A protein surface that mixes tyrosines and aliphatic side chains with amides and charges poses a double problem: a binder must cover the greasy parts while finding partners for the polar groups it takes out of water. Here that surface belongs to a DUF3219 family protein from Bacillota, and the binder is an antibody Fv. Every structure and effect described comes from computational prediction, not measurement.

Target sequence: MANLIILNDQEIQLLNCEKELINGLHQVTVTFNVTSEEYHDITTLLYNGTFDVKIPGEDLMFRGTIINYSTSITNLYEKDQVGQFKLILLEERIDT

Starting Fv: VH: QVQLQESGPGLVKPSETLSLTCTVSGFSSENYYDHWVRQAPGKGLEWLGVIDLFLDTYYNTPFTSRLTISVDTSKNQFSLKLSSVTAADTAVYYCARDNLAGETHWGQGTLVTVSS VL: EIVLTQSPDFQSVTPKEKVTITCRASQSVSYSLHWYQQKPDQSPKLLIKHATTLVSGIPSRFSGSGSGTDFTLTINSLEAEDAATYYCQQIYSYPYTFGQGTKLEIK

Numbering runs sequentially along each chain, without an antibody scheme. At the start, target Tyr47 is surrounded by heavy-chain Tyr33, His35, Asp98 and Leu100 and light-chain Ile91 and Tyr96. Heavy-chain Phe54 covers a patch that includes target Tyr39, Leu76 and Phe85. Each round is compared with the baseline, the best design so far.

Round 1 makes heavy-chain Asn31→Tyr in CDR-H1, and predicted affinity comes out about even with the baseline. Either residue rests against target Tyr69 and makes a backbone hydrogen bond to it. The ring finds no new partner, and Asn stays.

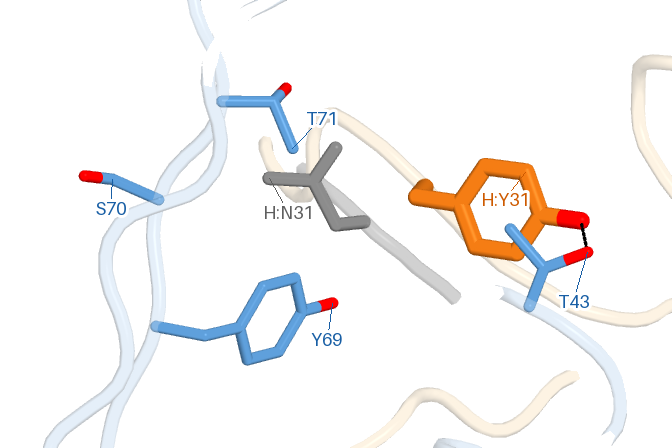
Heavy-chain Asn31→Tyr near target Tyr69 and Thr71, with the old side chain gray, the new one orange and target residues blue. Here and below, any dashes link polar atoms that lie close in one sampled model; the text follows the consensus of the predictions, so the two can differ.

Consider next heavy-chain Ala101→Trp/light-chain Tyr96→Phe, in CDR-H3 and CDR-L3. The pair badly hurts predicted binding and is dropped. The alanine lay against target Ile66 and Ile67, and the tyrosine against target Tyr47. The variant cannot be placed reliably, so crowding by the bulky indole is only a guess.

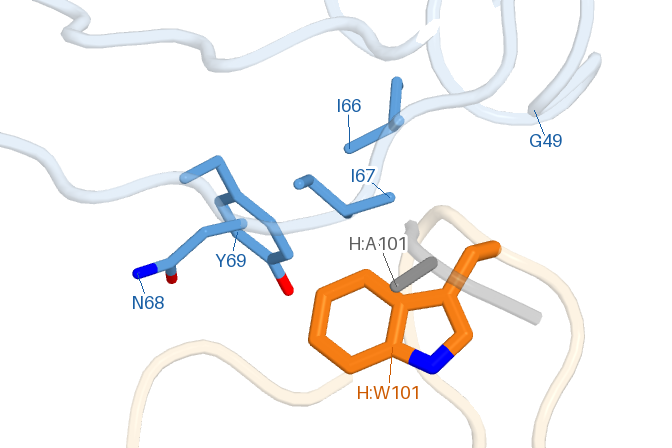
Heavy-chain Ala101→Trp with target Ile66, Ile67 and Tyr69.

In round 3, light-chain Tyr92→Met in CDR-L3 has a computed affinity on par with the baseline. Tyrosine only grazes target Thr44 and Asn48, and methionine grazes just the latter, so little seems at stake. A hydrogen bond appears between light-chain Ser30 and target Arg63, but the baseline stands.

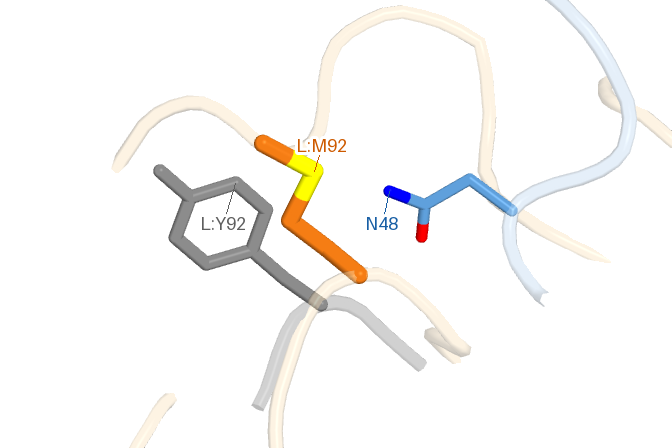
Light-chain Tyr92→Met beside target Asn48.

Heavy-chain His35→Met/light-chain Ser32→Leu, in CDR-H1 and CDR-L1, is modelled as a strongly affinity-reducing change and is discarded. The histidine hydrogen-bonded to target Tyr47 and the serine to target Asn48. Nonpolar replacements would presumably forfeit both bonds, though no trustworthy structure emerges to confirm it.

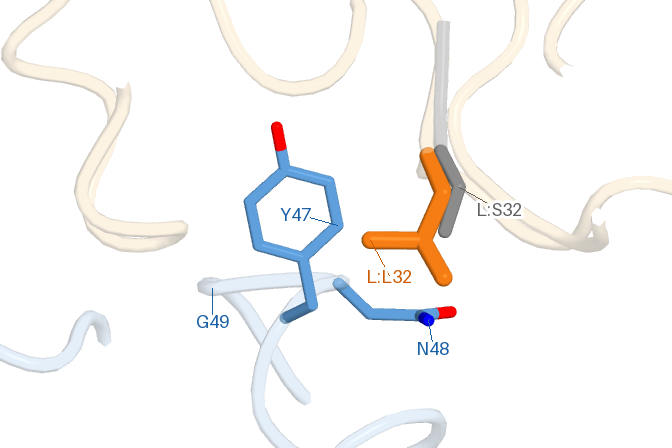
Light-chain Ser32→Leu laid onto the earlier pose, near target Tyr47, Asn48 and Gly49.

Per the model, heavy-chain Tyr58→His/light-chain Ser32→Ala probably boosts affinity, and it becomes the baseline. In CDR-H2, the histidine only brushes target His40, where tyrosine made a hydrogen bond. The alanine trades serine's bond to target Asn48 for packing. Meanwhile, light-chain Tyr31 settles onto target Thr50 and Phe51 and hydrogen-bonds to target Asp52. That gain may outweigh the lost bonds, but neither substitution can claim it alone.

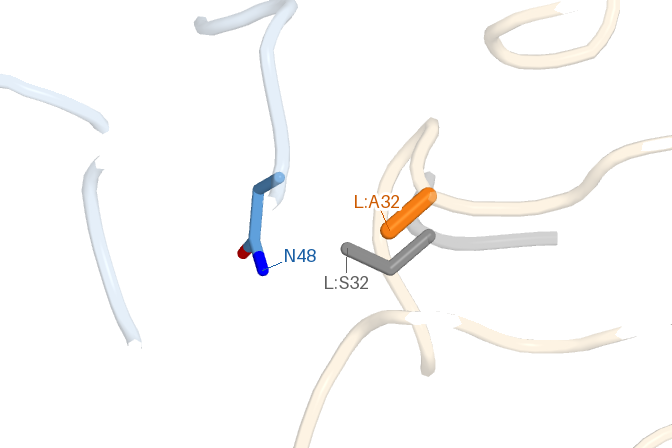
Light-chain Ser32→Ala beside target Asn48.

Introducing light-chain Ser30→Tyr into CDR-L1 raises predicted affinity, and the substitution is carried forward. Serine scarcely reached target Asn8 and Thr50, whereas tyrosine lies against that asparagine. The longer side chain plausibly bridges a gap to this target loop.

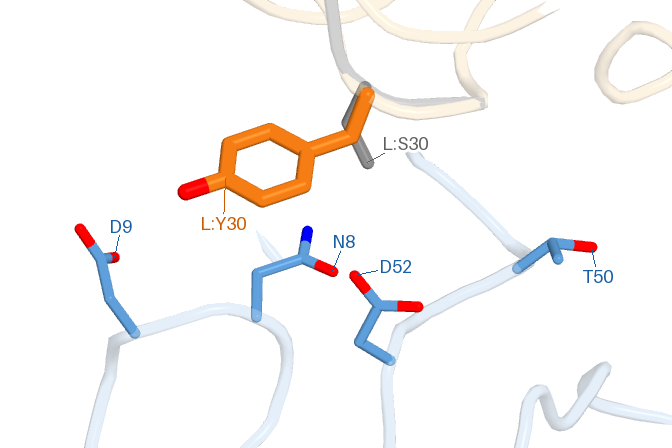
Light-chain Ser30→Tyr with target Asn8, Asp9, Thr50 and Asp52.

In round 7, the predicted affinity of heavy-chain His58→Thr/light-chain Ile91→Arg comes out far behind, so the baseline holds. Threonine, like histidine, hardly meets target His40. In CDR-L3, arginine keeps isoleucine's contact with target Tyr47 and its backbone bond to target Asn48, but stops packing against the latter. Light-chain His50 also loses its bond to the target Asn48 backbone, and heavy-chain Leu53 leaves target Phe85. A charge may be hard to accommodate so near the core.

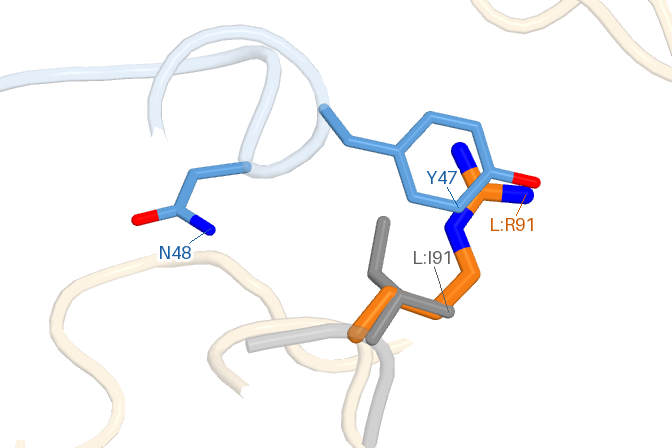
Light-chain Ile91→Arg with target Tyr47 and Asn48.

Now take light-chain Tyr94→Asn in CDR-L3. It leaves predicted binding essentially unchanged and is not kept. The ring's contact with target His40 disappears, while heavy-chain contacts shuffle around target Thr43 and Tyr39. That ring contact appears dispensable, or readily compensated.

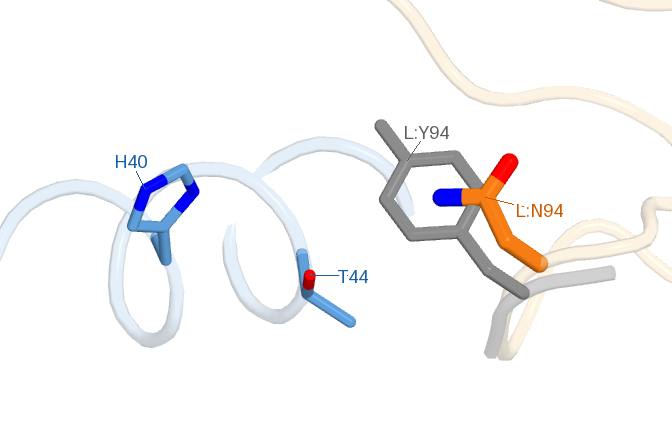
Light-chain Tyr94→Asn near target His40 and Thr44.

In silico, light-chain Thr52→Arg/Thr53→Pro in CDR-L2 roughly matches the baseline's affinity and is set aside. Both threonines only skimmed the target. Arginine now forms a salt bridge with target Glu92 and bonds to the backbone of target Arg93 and Ile94, while proline rests on the same glutamate. However, the arginine also approaches target Arg63, and repulsion may cancel the gains.

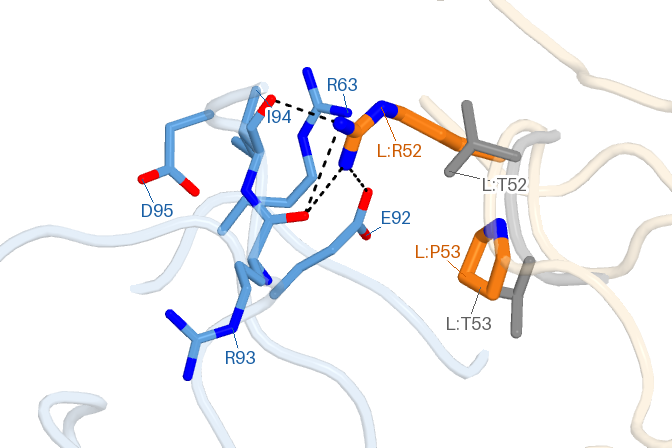
Light-chain Thr52→Arg/Thr53→Pro with target Arg63, Glu92, Arg93 and Ile94.

Light-chain Thr53→Lys, in round 10, is predicted to be affinity-neutral, so threonine remains. Lysine extends a glancing contact with target Glu92 into packing on target Thr65 and Glu92, without forming a salt bridge. Extra contact at this edge again seems to buy little.

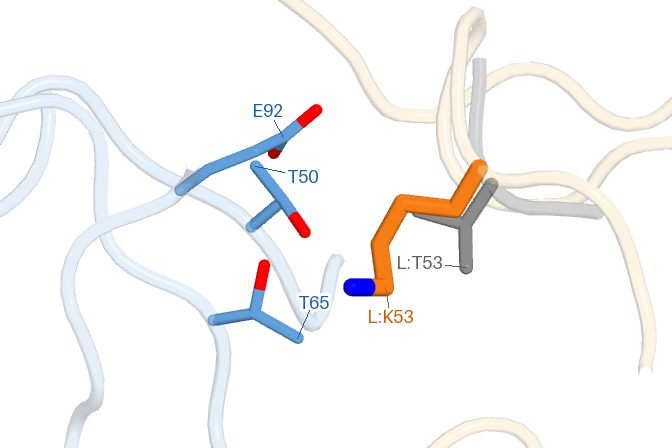
Light-chain Thr53→Lys near target Thr50, Thr65 and Glu92.

According to the model, heavy-chain Leu53→Phe/Asn99→Asp probably lowers affinity, and it is rejected. In CDR-H2, leucine fitted against target Thr43 and Phe85, whereas phenylalanine merely grazes target Thr71. In CDR-H3, aspartate preserves asparagine's contact with target Tyr69. Heavy-chain Asp56 switches its hydrogen bond from target Tyr39 to His40. The rigid ring may fit poorly, although the added charge could also contribute.

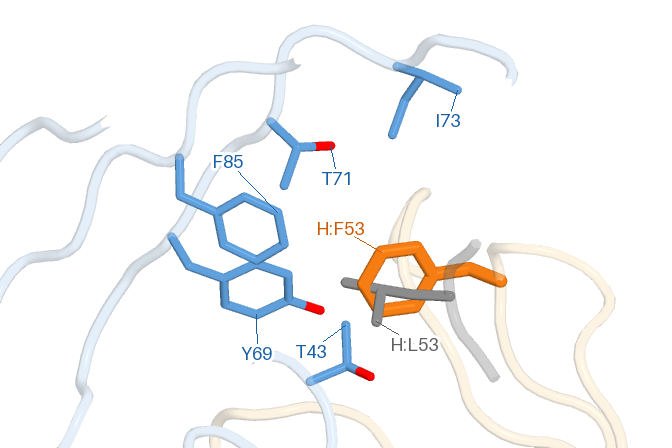
Heavy-chain Leu53→Phe with target Thr43, Thr71 and Phe85.

Introducing heavy-chain Leu55→Gly/Gly102→Met sharply lowers expected affinity, and neither is retained. In CDR-H2, glycine gives up most of leucine's contact with target Tyr77. In CDR-H3, methionine reaches target Tyr47 from a position that had no stable partner. Heavy-chain Leu53 loses target Thr43, and heavy-chain Phe54 loses target Leu76 and Phe85, suggesting that a loosened CDR-H2 costs more than the methionine supplies.

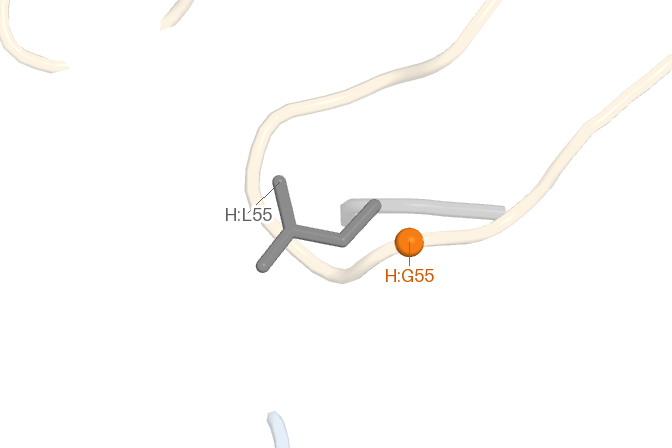
Heavy-chain Leu55→Gly, with the old binder laid onto the new pose and no target residue near enough to draw.

In round 13, light-chain Tyr31→Glu/Ala32→Ser comes out far behind in computed affinity and is dropped. Serine restores the bond to target Asn48, but glutamate holds none of tyrosine's contacts with target Thr50, Phe51, Asp52 and Arg63. Light-chain Tyr30 also slips off target Asn8. Losing the ring and bringing an acid toward target Asp52 is a likely cause, though it is not tested separately.

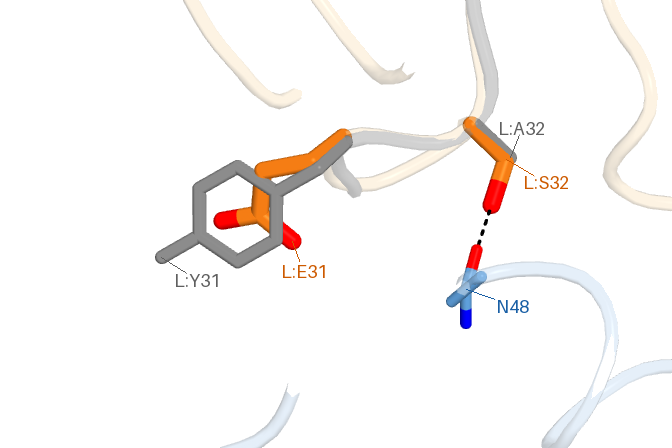
Light-chain Tyr31→Glu/Ala32→Ser near target Asn48, with the old binder laid onto the new pose.

Turn to heavy-chain Asp56→Glu in CDR-H2. It makes little difference to modelled binding, and Asp stays. Both acids touch and hydrogen-bond to target Tyr39, and glutamate also reaches target His40. Either length apparently serves.

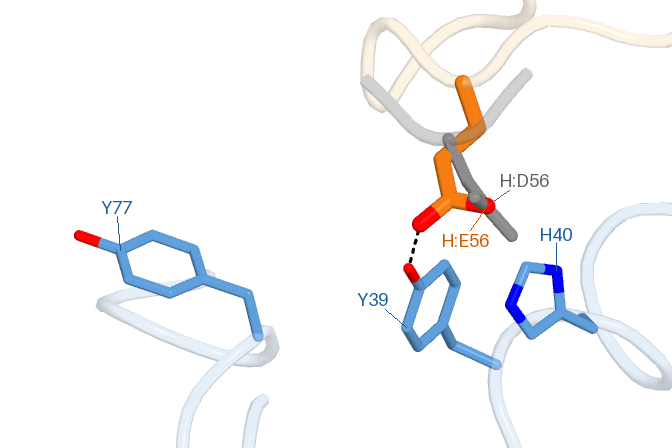
Heavy-chain Asp56→Glu with target Tyr39, His40 and Tyr77.

With heavy-chain Ala101→Arg/light-chain Tyr94→Glu, computed affinity improves, and the pair joins the baseline. Alanine by now only brushes target Ile66 and Tyr69, while arginine lies along both and target Ile67, presumably using its aliphatic stem. Glutamate replaces ring packing on target His40 with a hydrogen bond. Heavy-chain Glu30 gains contact with target Tyr69 as heavy-chain Asn31 and Asn99 stop packing there. Either substitution, or both, could supply the benefit.

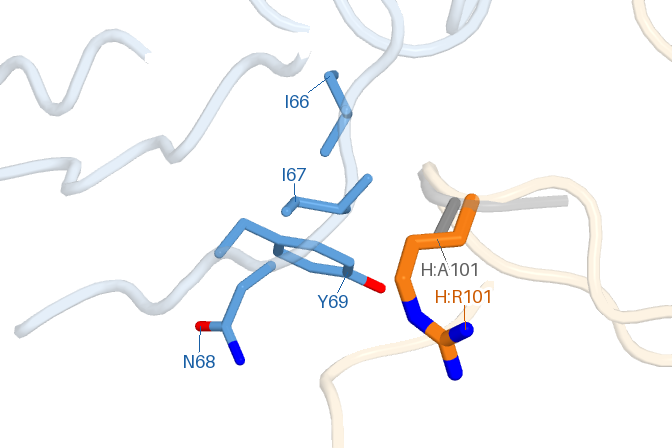
Heavy-chain Ala101→Arg with target Ile66, Ile67, Asn68 and Tyr69.

Light-chain Tyr30→Arg/Tyr96→Phe is modelled as affinity-neutral and is not adopted. Arginine keeps the contact with target Asn8 and adds salt bridges to target Asp9 and Asp52, perhaps offset by the cost of shedding water. Phenylalanine still meets target Tyr47, while heavy-chain Phe54 loses target Ile73. Tolerance of this phenylalanine points to the tryptophan as the likelier trouble in round 2, although the backgrounds differ.

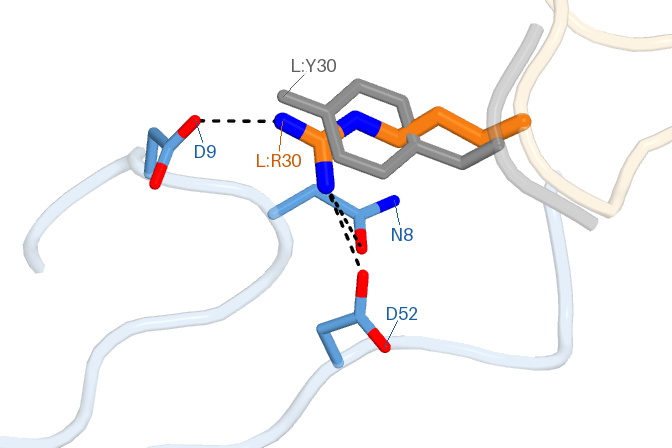
Light-chain Tyr30→Arg with target Asn8, Asp9 and Asp52.

The best design overall comes from round 15 and is predicted to bind far better than the start, with a confidently modelled interface. It carries heavy-chain Tyr58→His/Ala101→Arg and light-chain Ser30→Tyr/Ser32→Ala/Tyr94→Glu.

Final Fv: VH: QVQLQESGPGLVKPSETLSLTCTVSGFSSENYYDHWVRQAPGKGLEWLGVIDLFLDTHYNTPFTSRLTISVDTSKNQFSLKLSSVTAADTAVYYCARDNLRGETHWGQGTLVTVSS VL: EIVLTQSPDFQSVTPKEKVTITCRASQSVYYALHWYQQKPDQSPKLLIKHATTLVSGIPSRFSGSGSGTDFTLTINSLEAEDAATYYCQQIYSEPYTFGQGTKLEIK

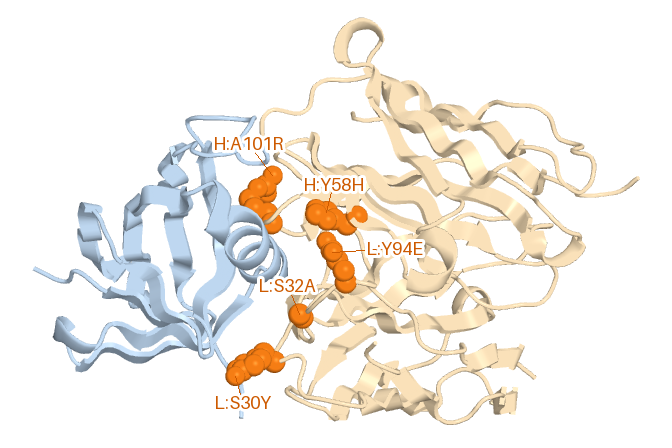
The whole final complex, with the target pale blue, the binder pale orange and side chains that differ from the start as orange spheres.

The predictions favor a binder that encloses target Tyr47 with nonpolar surface, from heavy-chain Tyr33 and Leu100 and light-chain Ile91 and an aromatic residue 96, while heavy-chain His35 and Asp98 supply hydrogen bonds. Alongside, they favor heavy-chain Leu53, Phe54 and Leu55 on the hydrophobic patch, and an acid at heavy-chain 56 for target Tyr39. In the light chain, they prefer a long side chain at 30 reaching target Asn8, tyrosine at 31 across the target strand, and a small residue at 32. Heavy-chain Arg101 and light-chain Glu94 are favored as a pair.

The changes to avoid were all seen in paired substitutions: removing polar partners of target Tyr47, placing a positive charge beside it, putting tryptophan at heavy-chain 101, disturbing the CDR-H2 leucines, and replacing light-chain Tyr31 with an acid. Extra salt bridges at the rim bring no predicted gain in the combinations tried.